The target was a 2Fe-2S ferredoxin-type domain-containing protein.

Target sequence: MVTVYFIRANNEKVRVEVSEGTTLMQAAKEANIREIPADCGGSCACATCHIYLSNAWTHILPIKQNSLEQSLLEYERGYKEGVSRLSCQIQLTKDLNNLTVRLRDNELL

Starting binder, a nanobody numbered sequentially along the chain: QVQLVETGGGLVQAGGSLRLSCAASGNTFGITIMGWFRQAPGKQRELVAAIIGETATFYADSVKGRFTISRDNTKGSVYLQMNSLKPEDTAVYYCAADKGSIDDDDNNYWGRGTQVTVSS

The predicted pose of the binder on its target:
């Protein structure tokens, strides 16, 4: 089992425990995190799965330079260089136990 | 390792259509994003369209309403239908793919590109 924490814009911390191999986006869906819609549906290229890595994790999960992920995120409102990631790109392993991420402000959704 | 091969480029008159195909081969498990970039002479490479998973799509403003990206998950292929082509669409088009991985291995892949030329 891998534990992850989602921190809302109001600083509410949501703890979720999931199996290894689950993506961070799937973990959010299982916990009914509204900031990451269940269907990822139809708006801008799943940009709604956009999260911010907490500072402790930015060196562990750097975005791959010159990737599709980076290019997509750069088009998004609220992009923060070095910390923005798409949660669908993060596969949870035991090495990521206690991964902590911040959710986007609902006004940016 | 993943190899991406683009086909379908060529010369077309303005107002015409082309359909680009990108076939992925090799260890394609875990590819979660596929898309198309283009680079015109003297310009920076730009993202044109992307598909995430099965249905989530992105389009650059310059191509919205004219281009459609689609994906055949059974083949691991992505397609770009380009309608109402303009001379400004002239570029080398590159297929790209990202795997959903967190390790330091190469997780982004690029094709060699296919030339699209739109004559007036």
């Amino acid at each position: 089992m891998v534990t992850v924490y989602f921190i809302r814009a109001n600083n509410e911390k949501v703890r979720v425990e999931v199996s290894e191999g689950t993506t961070l986006m799937q973990a959010a869906k299982e916990a009914n995190i509204r900031e990451i819609p269940a269907d990822c549906g139809g708006s801008c290229a799943c940009a709604t799965c956009h999260i911010y890595l907490s500072n402790a994790w930015t060196h562990i999960l750097p975005i791959k330079q010159n990737s599709l992920e980076q290019s997509l995120l750069e088009y998004e409102r609220g992009y923060k260089e070095g910390v923005s990631r798409l949660s669908c790109q993060i596969q949870l392993t035991k090495d990521l136990n206690n991964l902590t991420v911040r959710l986007r402000d609902n006004e940016l959704l | 390792q993943v190899q991406l091969v683009e086909t379908g480029g060529g010369l077309v008159q303005a107002g015409g259509s082309l359909r680009l195909s990108c076939a992925a081969s090799g260890n394609t498990f875990g590819i979660t994003i596929m898309g198309w970039f283009r680079q015109a002479p003297g310009k920076q490479r730009e993202l044109v369209a992307a598909i995430i998973g099965e249905t989530a799509t992105f389009y650059a403003d310059s191509v919205k309403g004219r281009f459609t990206i689609s994906r055949d998950n059974t083949k691991g292929s992505v397609y770009l239908q380009m309608n109402s082509l303009k001379p400004e669409d002239t570029a080398v088009y590159y297929c790209a793919a990202d795997k959903g991985s967190i390790d330091d291995d190469d997780n982004n892949y690029w094709g060699r590109g296919t030339q699209v030329t739109v004559s007036s």

The structures and the effects on binding given here were computed with a structural model, not measured; they are likely, but remain unverified.

Trial 1 examined Ala56Arg + Asp98Leu + Asn108Thr, made in the starting binder, which served as the first reference. Binding to the target was predicted to be diminished by them. In the reference, Ala56 in CDR2 lay against target Cys46. In CDR3, the Asp98 side chain hydrogen-bonded to the backbone of target Leu68 and Glu69, and Asn108 sat against target Lys64 and Ser67. The variant could not be placed reliably, so its contacts could not be compared. One plausible contributor was leucine's inability to replace the hydrogen bonds of Asp98, but the three substitutions were not separated. The reference was kept.

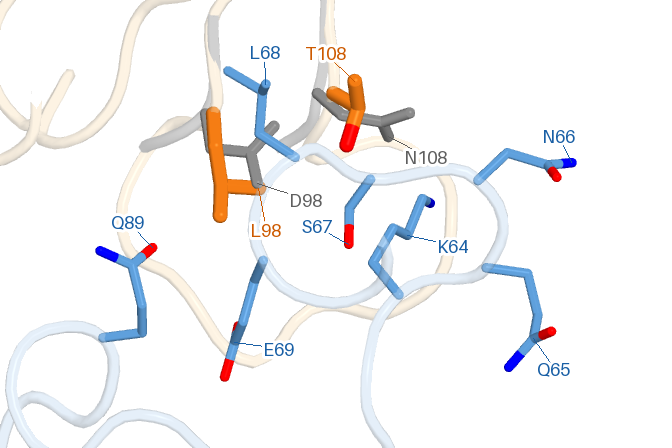
Close-up of Asp98Leu and Asn108Thr laid onto the earlier design's pose, with the old side chains in gray, the new ones in orange and target residues including Lys64, Ser67, Leu68 and Glu69 in blue. Throughout, dashed lines are the polar contacts of just the one model drawn; the description keeps to bonds found in a majority of the models.

In the Thr55Gly + Gly100Ile + Ile102His variant of trial 2, the interaction with the target was predicted to be strengthened. Position 55, in CDR2, had no steady target contact before or after. In CDR3, Gly100 had only grazed target Gln89 and Gln91, whereas Ile100 rested firmly against both. Ile102 had made slight contact with target Leu61, Ile90, Gln91 and Leu96; His102 instead hydrogen-bonded to target Thr93 and lay against Thr93 and Leu96. The backbone of binder Asp104 also gained a hydrogen bond to target Lys64. The gain probably reflected the added side chain at 100, the polar one at 102, or both. All three substitutions were carried into the new reference.

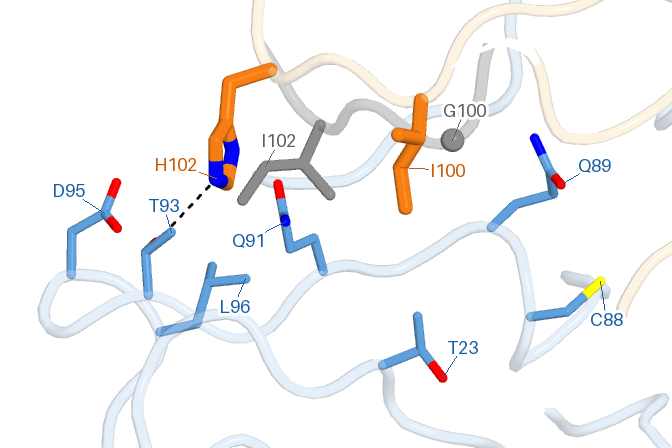
Close-up of Ile102His and Gly100Ile, with target residues including Gln89, Gln91, Thr93 and Leu96.

For the Gly35Arg + Ile100Val + Asn108Asp variant of trial 3, the predicted binding affinity declined sharply. Gly35, in CDR1, had sat at the edge of target Leu68, and Ile100 had covered target Gln89 and Gln91. The Asn108 side chain had hydrogen-bonded to the backbone of target Asn66 and touched Ser67. No dependable placement was obtained for the variant. A large, charged arginine beside Leu68 may have been poorly accommodated, although the other two changes could also have contributed. None was adopted.

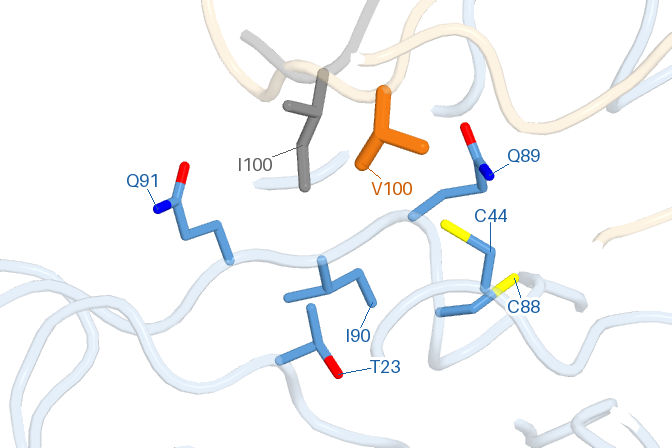
Close-up of Ile100Val, with target residues including Gln89, Ile90 and Gln91.

Trial 4, substitution: Glu54Asp + Asp98Met; predicted binding call: weakened relative to the reference. Glu54 in CDR2 had formed a salt bridge with target Lys29, while Asp54 only skimmed target Cys40. Met98 stayed against target Ser67 and Leu68 and also met Glu69, but the hydrogen bonds to the backbone of Leu68 and Glu69 were gone. Elsewhere, Ile52 gained target Ala45, Ile33 lost Glu69, and both the Asp104 backbone hydrogen bond and the Asn107 contact to Lys64 disappeared. The loss of polar and charged interactions probably outweighed the added contacts, with no way to divide the effect between the two positions. The reference was unchanged.

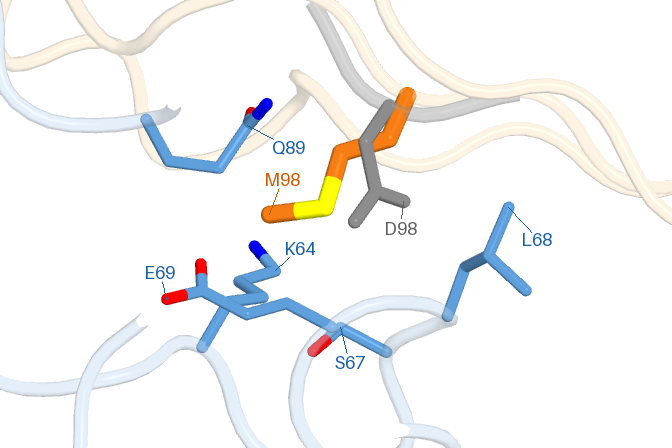
Close-up of Asp98Met, with target residues including Ser67, Leu68 and Glu69.

With Thr32Ser + Asp105Glu in place in trial 5, the binder was predicted to roughly match the reference. Thr32 in CDR1 had hydrogen-bonded to target Gln89, and Ser32 did the same. In CDR3, Asp105 had come only lightly near target Lys64, whereas Glu105 made a backbone hydrogen bond to it. Serine retains the hydroxyl group of threonine, which plausibly explains the tolerance at position 32. Neither substitution was carried forward.

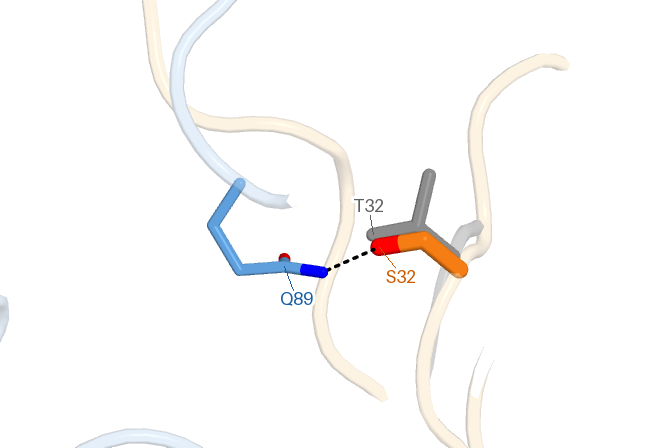
Close-up of Thr32Ser, with target residue Gln89.

Effect on affinity in trial 6, Thr32Arg + Ala50Asp + Tyr59His: predicted strongly detrimental. In the reference, Thr32 hydrogen-bonded to target Gln89, Ala50 in CDR2 lay against target Leu72, and Tyr59, also in CDR2, brushed target Cys44. The model did not settle on a trustworthy arrangement for the variant. Placing a charged aspartate against the hydrophobic Leu72 was a likely problem, but the separate contributions remained unknown. The reference was retained.

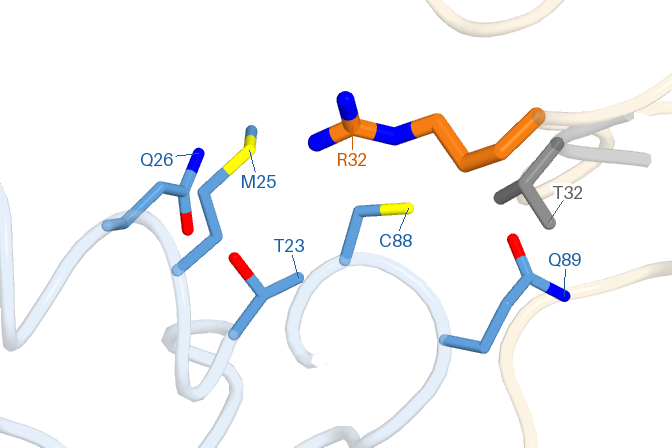
Close-up of Thr32Arg, with target residues including Thr23, Met25 and Gln89.

Trial 7 examined Ala50Ile + His102Leu. Binding to the target was predicted to be greatly diminished by the pair. Ala50 had rested on target Leu72, and His102 had hydrogen-bonded to target Thr93 while touching Thr93 and Leu96. The variant's own contacts were too uncertain to read. Leucine cannot form the hydrogen bond made by His102, which may have been part of the cost; the share due to the bulkier isoleucine at 50 was not resolved. Both substitutions were dropped.

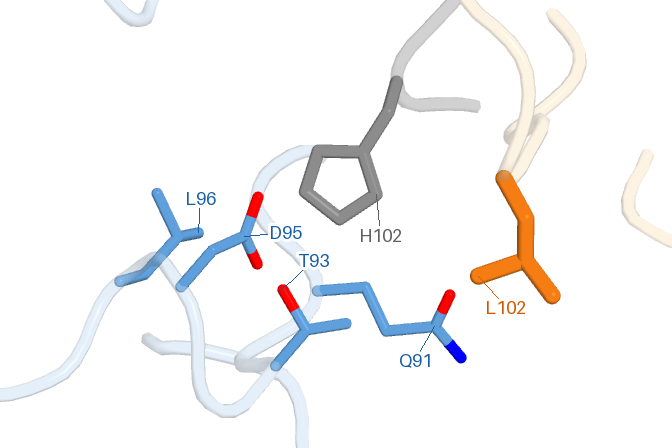
Close-up of His102Leu laid onto the earlier design's pose, with target residues including Gln91, Thr93 and Leu96.

In the Phe58Tyr + Ala96Arg variant of trial 8, the interaction with the target was predicted to be weakened. Phe58 in CDR2 had covered target Leu72 and Tyr75, but Tyr58 kept only Leu72. Arg96 in CDR3 retained the alanine's contact with target Leu68 and added a side-chain hydrogen bond to the backbone of Asn66. The whole pose shifted, however: Asn108 lost its own hydrogen bond to Asn66 and its contact with Ser67, and the Asp104 backbone bond to Lys64 was lost. The larger arginine may have displaced more than it added. The reference stood.

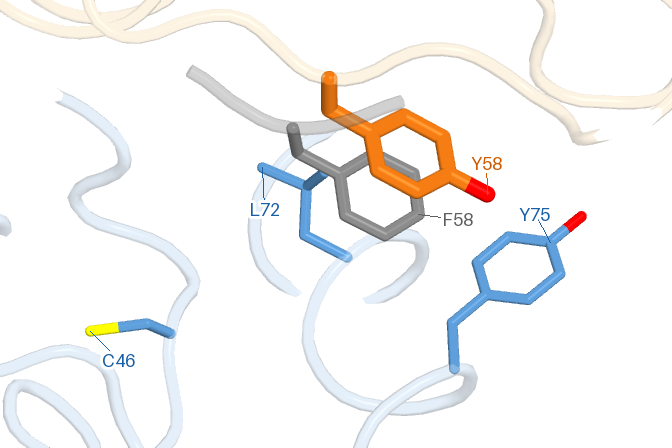
Close-up of Phe58Tyr, with target residues Cys46, Leu72 and Tyr75.

For the Ile33Tyr + Ala56Val + Thr57Glu variant of trial 9, the predicted binding affinity declined sharply. Ile33 in CDR1 had been in contact with target Leu68, Glu69, Leu72 and Gln89. In CDR2, Ala56 had just touched target Cys40, and Thr57 had done the same with Gly42 and Ser43. The variant had no pose firm enough to interpret. Tyrosine is larger and more polar than isoleucine, and may have fitted poorly beside the two leucines, but the other substitutions could not be excluded as causes. None was kept.

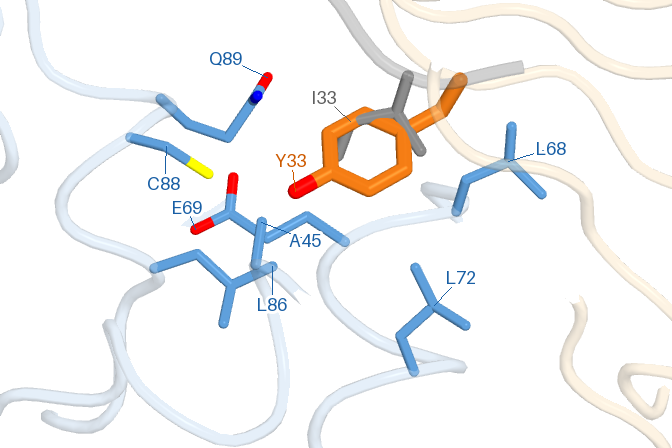
Close-up of Ile33Tyr, with target residues including Leu68, Glu69, Leu72 and Gln89.

Trial 10, substitution: Ile52Phe + Ala56Arg; predicted binding call: greatly improved relative to the reference. Both positions lie in CDR2. Ile52 had touched only target Leu72, whereas Phe52 reached Cys46, Leu72, Leu86 and Cys88. Ala56 had merely met the edge of target Cys40; Arg56 lay along Met25, Cys40 and Cys88. The side chain of framework Trp110 also gained a hydrogen bond to the backbone of target Asn66. The broad aromatic ring at 52 probably suited this largely hydrophobic surface, though the pair was not split. Both substitutions entered the new reference.

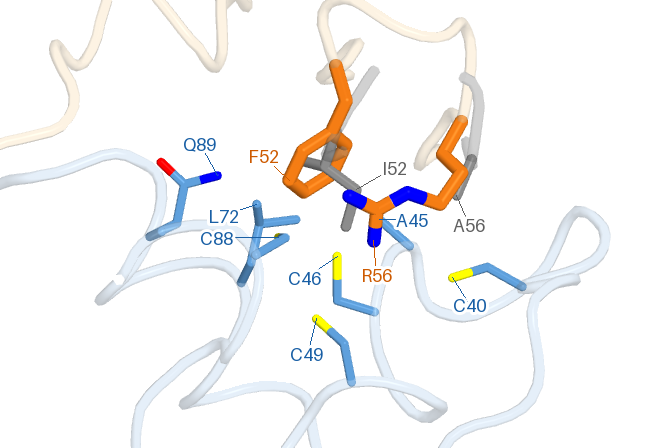
Close-up of Ile52Phe and Ala56Arg, with target residues including Cys40, Cys46, Leu72 and Cys88.

With Tyr59Trp + Ala96Leu + Asp98Asn in place in trial 11, the binder was predicted to underperform the reference by a wide margin. Trp59 gained target Gly42 and Ser43, where Tyr59 had no steady contact, and Leu96 kept the alanine's contact with Leu68. Asn98 still touched Leu68, but exchanged the hydrogen bonds to the backbone of Leu68 and Glu69 for one to Gln89, and left Ser67. His102 gained contact with Thr93, while Ile33 lost Glu69 and Arg56 lost Met25 and Cys88. The loss of the aspartate's negative charge and its hydrogen bonds may have mattered most, but this was not isolated. The reference was kept.

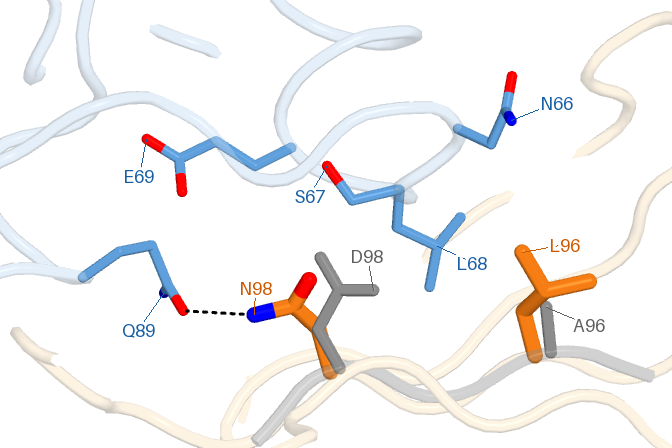
Close-up of Asp98Asn and Ala96Leu, with target residues including Ser67, Leu68, Glu69 and Gln89.

Effect on affinity in trial 12, Phe52Val + Ile100Thr: predicted strongly detrimental. Val52 made only marginal contact with target Leu72 and Cys88, and Cys46 and Leu86 were left uncovered. Thr100 stayed on target Gln89 but lost Gln91. Arg56 also came away from Met25 and Cys88, and Asn108 lost its hydrogen bond to the backbone of Asn66. Both new side chains were smaller than those they replaced, which probably accounted for much of the lost contact. Neither was adopted.

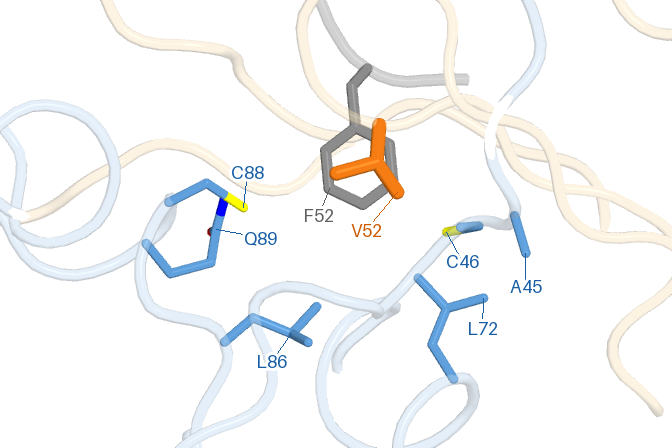
Close-up of Phe52Val, with target residues including Cys46, Leu72, Leu86 and Cys88.

Trial 13 examined Asp98Tyr + Ile100Ala + Asp106Glu. Binding to the target was predicted to be greatly diminished by them. Tyr98 spread over target Lys64, Ser67, Leu68 and Glu69 and hydrogen-bonded to Glu69, but the bonds to the backbone of Leu68 and Glu69 were lost. Ala100 kept Gln89 and gave up Gln91. Glu106 in CDR3, like Asp106, only skirted Lys64. Trp110 lost its hydrogen bond to Asn66. The wider contact of tyrosine apparently did not compensate for the missing bonds and the smaller residue at 100. The reference remained in place.

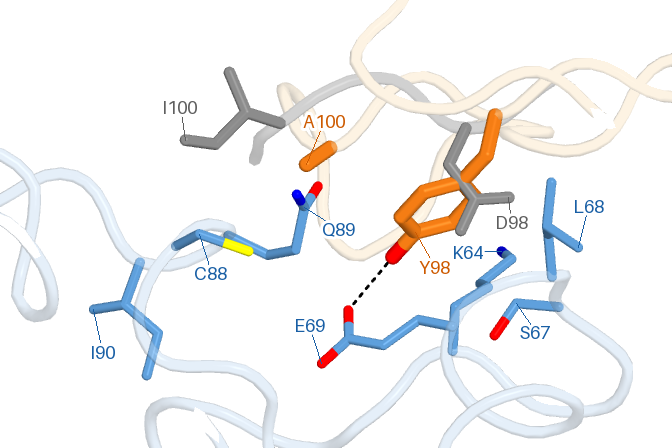
Close-up of Asp98Tyr and Ile100Ala, with target residues including Lys64, Leu68, Glu69 and Gln89.

In the Ile33Thr + Gly35Ser + Phe58Leu variant of trial 14, the interaction with the target was predicted to be greatly weakened. Ile33 had contacted target Leu68, Glu69, Leu72 and Gln89, Gly35 had lain at the margin of Leu68, and Phe58 had covered Leu72 and Tyr75. The variant's contacts could not be assigned with confidence. Threonine offers less hydrophobic surface than isoleucine to the two target leucines, a possible reason among three simultaneous changes. All were discarded.

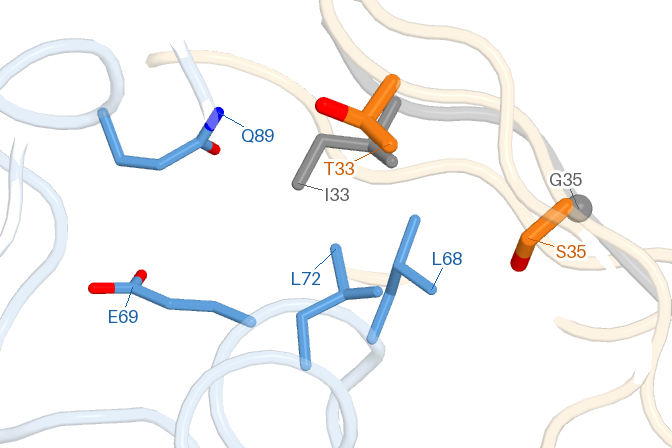
Close-up of Ile33Thr and Gly35Ser, with target residues Leu68, Glu69, Leu72 and Gln89.

For the Asp98Ser + His102Tyr + Asp104Glu variant of trial 15, the predicted binding affinity declined sharply. Ser98 came only slightly into contact with target Leu68, Glu69 and Gln89, without the hydrogen bonds of Asp98. His102 had touched Leu61 and hydrogen-bonded to Thr93; Tyr102 lay against Gln91 and Thr93 but made no such bond. Glu104 lost the backbone hydrogen bond to Lys64, and Trp110 lost its bond to Asn66. The common thread was probably the loss of polar interactions, shared among the three positions in unknown proportion. The reference was unaltered.

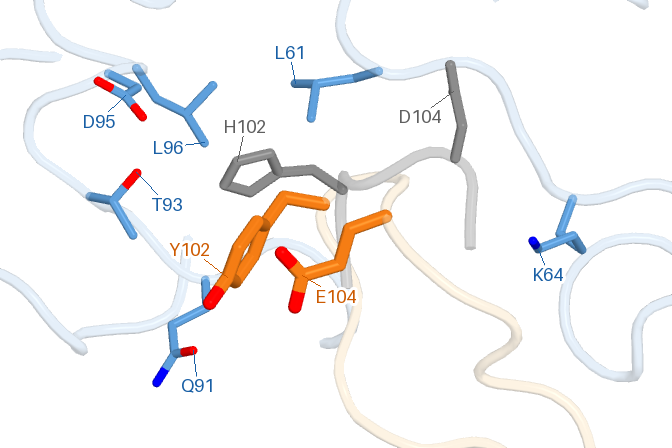
Close-up of His102Tyr and Asp104Glu, with target residues including Leu61, Lys64, Gln91 and Thr93.

Trial 16, substitution: Phe52Arg + Tyr59Trp + Asp103Glu; predicted binding call: weakened relative to the reference. Arg52 kept only target Leu86 of the four residues covered by Phe52, and Arg56 lost Met25 and Cys88. Position 59 had no steady contact with either residue. Asp103 in CDR3 had been just within reach of Lys64, whereas Glu103 came close to the like-charged Asp95; binder Asp98 likewise came close to target Glu69. A charged side chain at 52 was probably a poor match for hydrophobic neighbors, though the three effects were not separated. No change was carried forward.

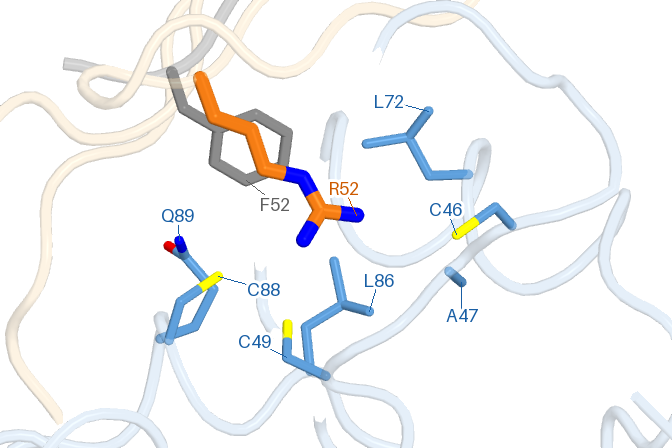
Close-up of Phe52Arg, with target residues including Cys46, Leu72, Leu86 and Cys88.

With Ile33Phe + Gly35Asn in place in trial 17, the binder was predicted to underperform the reference by a wide margin. Ile33 had contacted target Leu68, Glu69, Leu72 and Gln89, with Gly35 at the fringe of Leu68. The variant yielded no pose that could be relied on. Phenylalanine is hydrophobic, so polarity could not account for a problem at 33; the greater size of both new residues was a more plausible cause. The reference was retained.

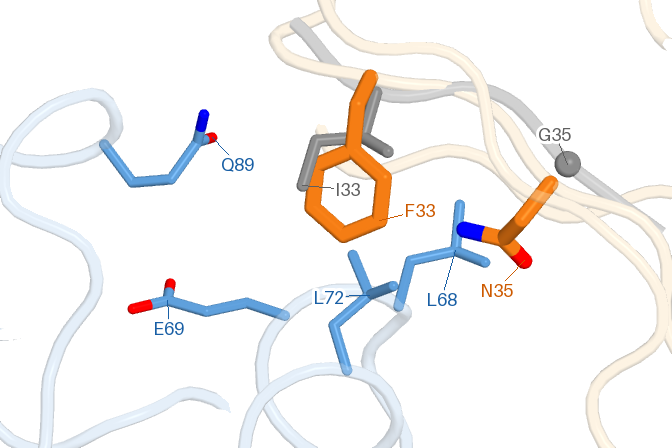
Close-up of Ile33Phe and Gly35Asn laid onto the earlier design's pose, with target residues Leu68, Glu69, Leu72 and Gln89.

Effect on affinity in trial 18, Phe52Trp + Tyr59Ser + Asn107Phe: predicted detrimental. Trp52 lay against target Ala47, Leu72 and Cys88 but lost Cys46 and Leu86. Position 59 again had no steady contact, and Phe107 in CDR3 kept the asparagine's contact with Lys64. Ile33 lost Glu69. Tryptophan is aromatic too, so aromaticity alone was evidently not enough at 52; its larger ring system may have fitted less well. The reference was not replaced.

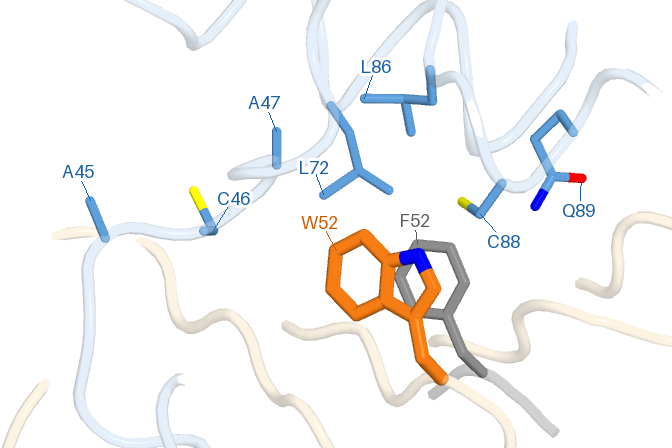
Close-up of Phe52Trp, with target residues including Cys46, Ala47, Leu72, Leu86 and Cys88.

The best design overall was therefore the reference set in trial 10, carrying Thr55Gly, Gly100Ile, Ile102His, Ile52Phe and Ala56Arg. It was predicted to bind far better than the starting binder, with moderate confidence in its modelled interface.

Final binder sequence: QVQLVETGGGLVQAGGSLRLSCAASGNTFGITIMGWFRQAPGKQRELVAAIFGEGRTFYADSVKGRFTISRDNTKGSVYLQMNSLKPEDTAVYYCAADKISHDDDDNNYWGRGTQVTVSS

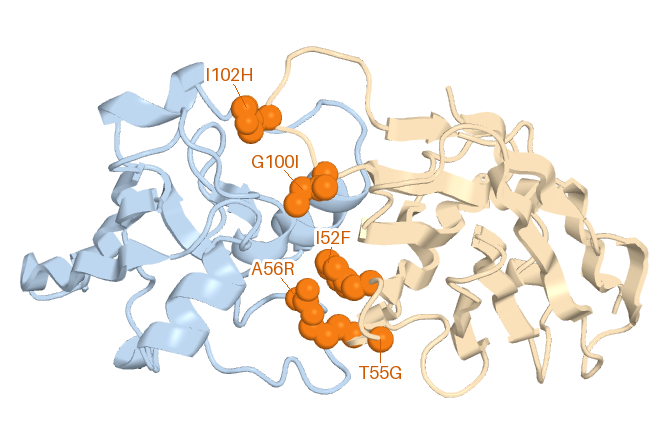
The whole final complex, with the target in pale blue, the binder in pale orange and the side chains that differ from the start as orange spheres.

Taken together, the predictions favored a binder that covers the target's hydrophobic surface closely and satisfies the polar groups around it. Every trial combined substitutions, so these lessons concern positions whose individual effects were not isolated. At 52, phenylalanine was favored over valine, arginine and tryptophan for covering Cys46, Leu72, Leu86 and Cys88, with Arg56 as its partner along Met25, Cys40 and Cys88. Isoleucine at 33, alanine at 50 and phenylalanine at 58 suited the surface around Leu68, Leu72 and Tyr75; every replacement tried there belonged to a weaker variant. Glycine at 35 and alanine at 96 were also best left small.

Among the polar positions, Asp98 stood out: leucine, methionine, asparagine, tyrosine and serine all lacked its hydrogen bonds to the backbone of Leu68 and Glu69 or had no reliable pose. A small hydroxyl residue at 32 served Gln89, histidine at 102 served Thr93, and asparagine at 108 served the backbone near Asn66. Isoleucine at 100 was preferred over smaller residues beside Gln89 and Gln91. The predictions advised against charge facing the hydrophobic patch, bulk at 35, acidic groups near Asp95 or Glu69 without compensating hydrogen bonds, and trading Asp98 for mere contact area.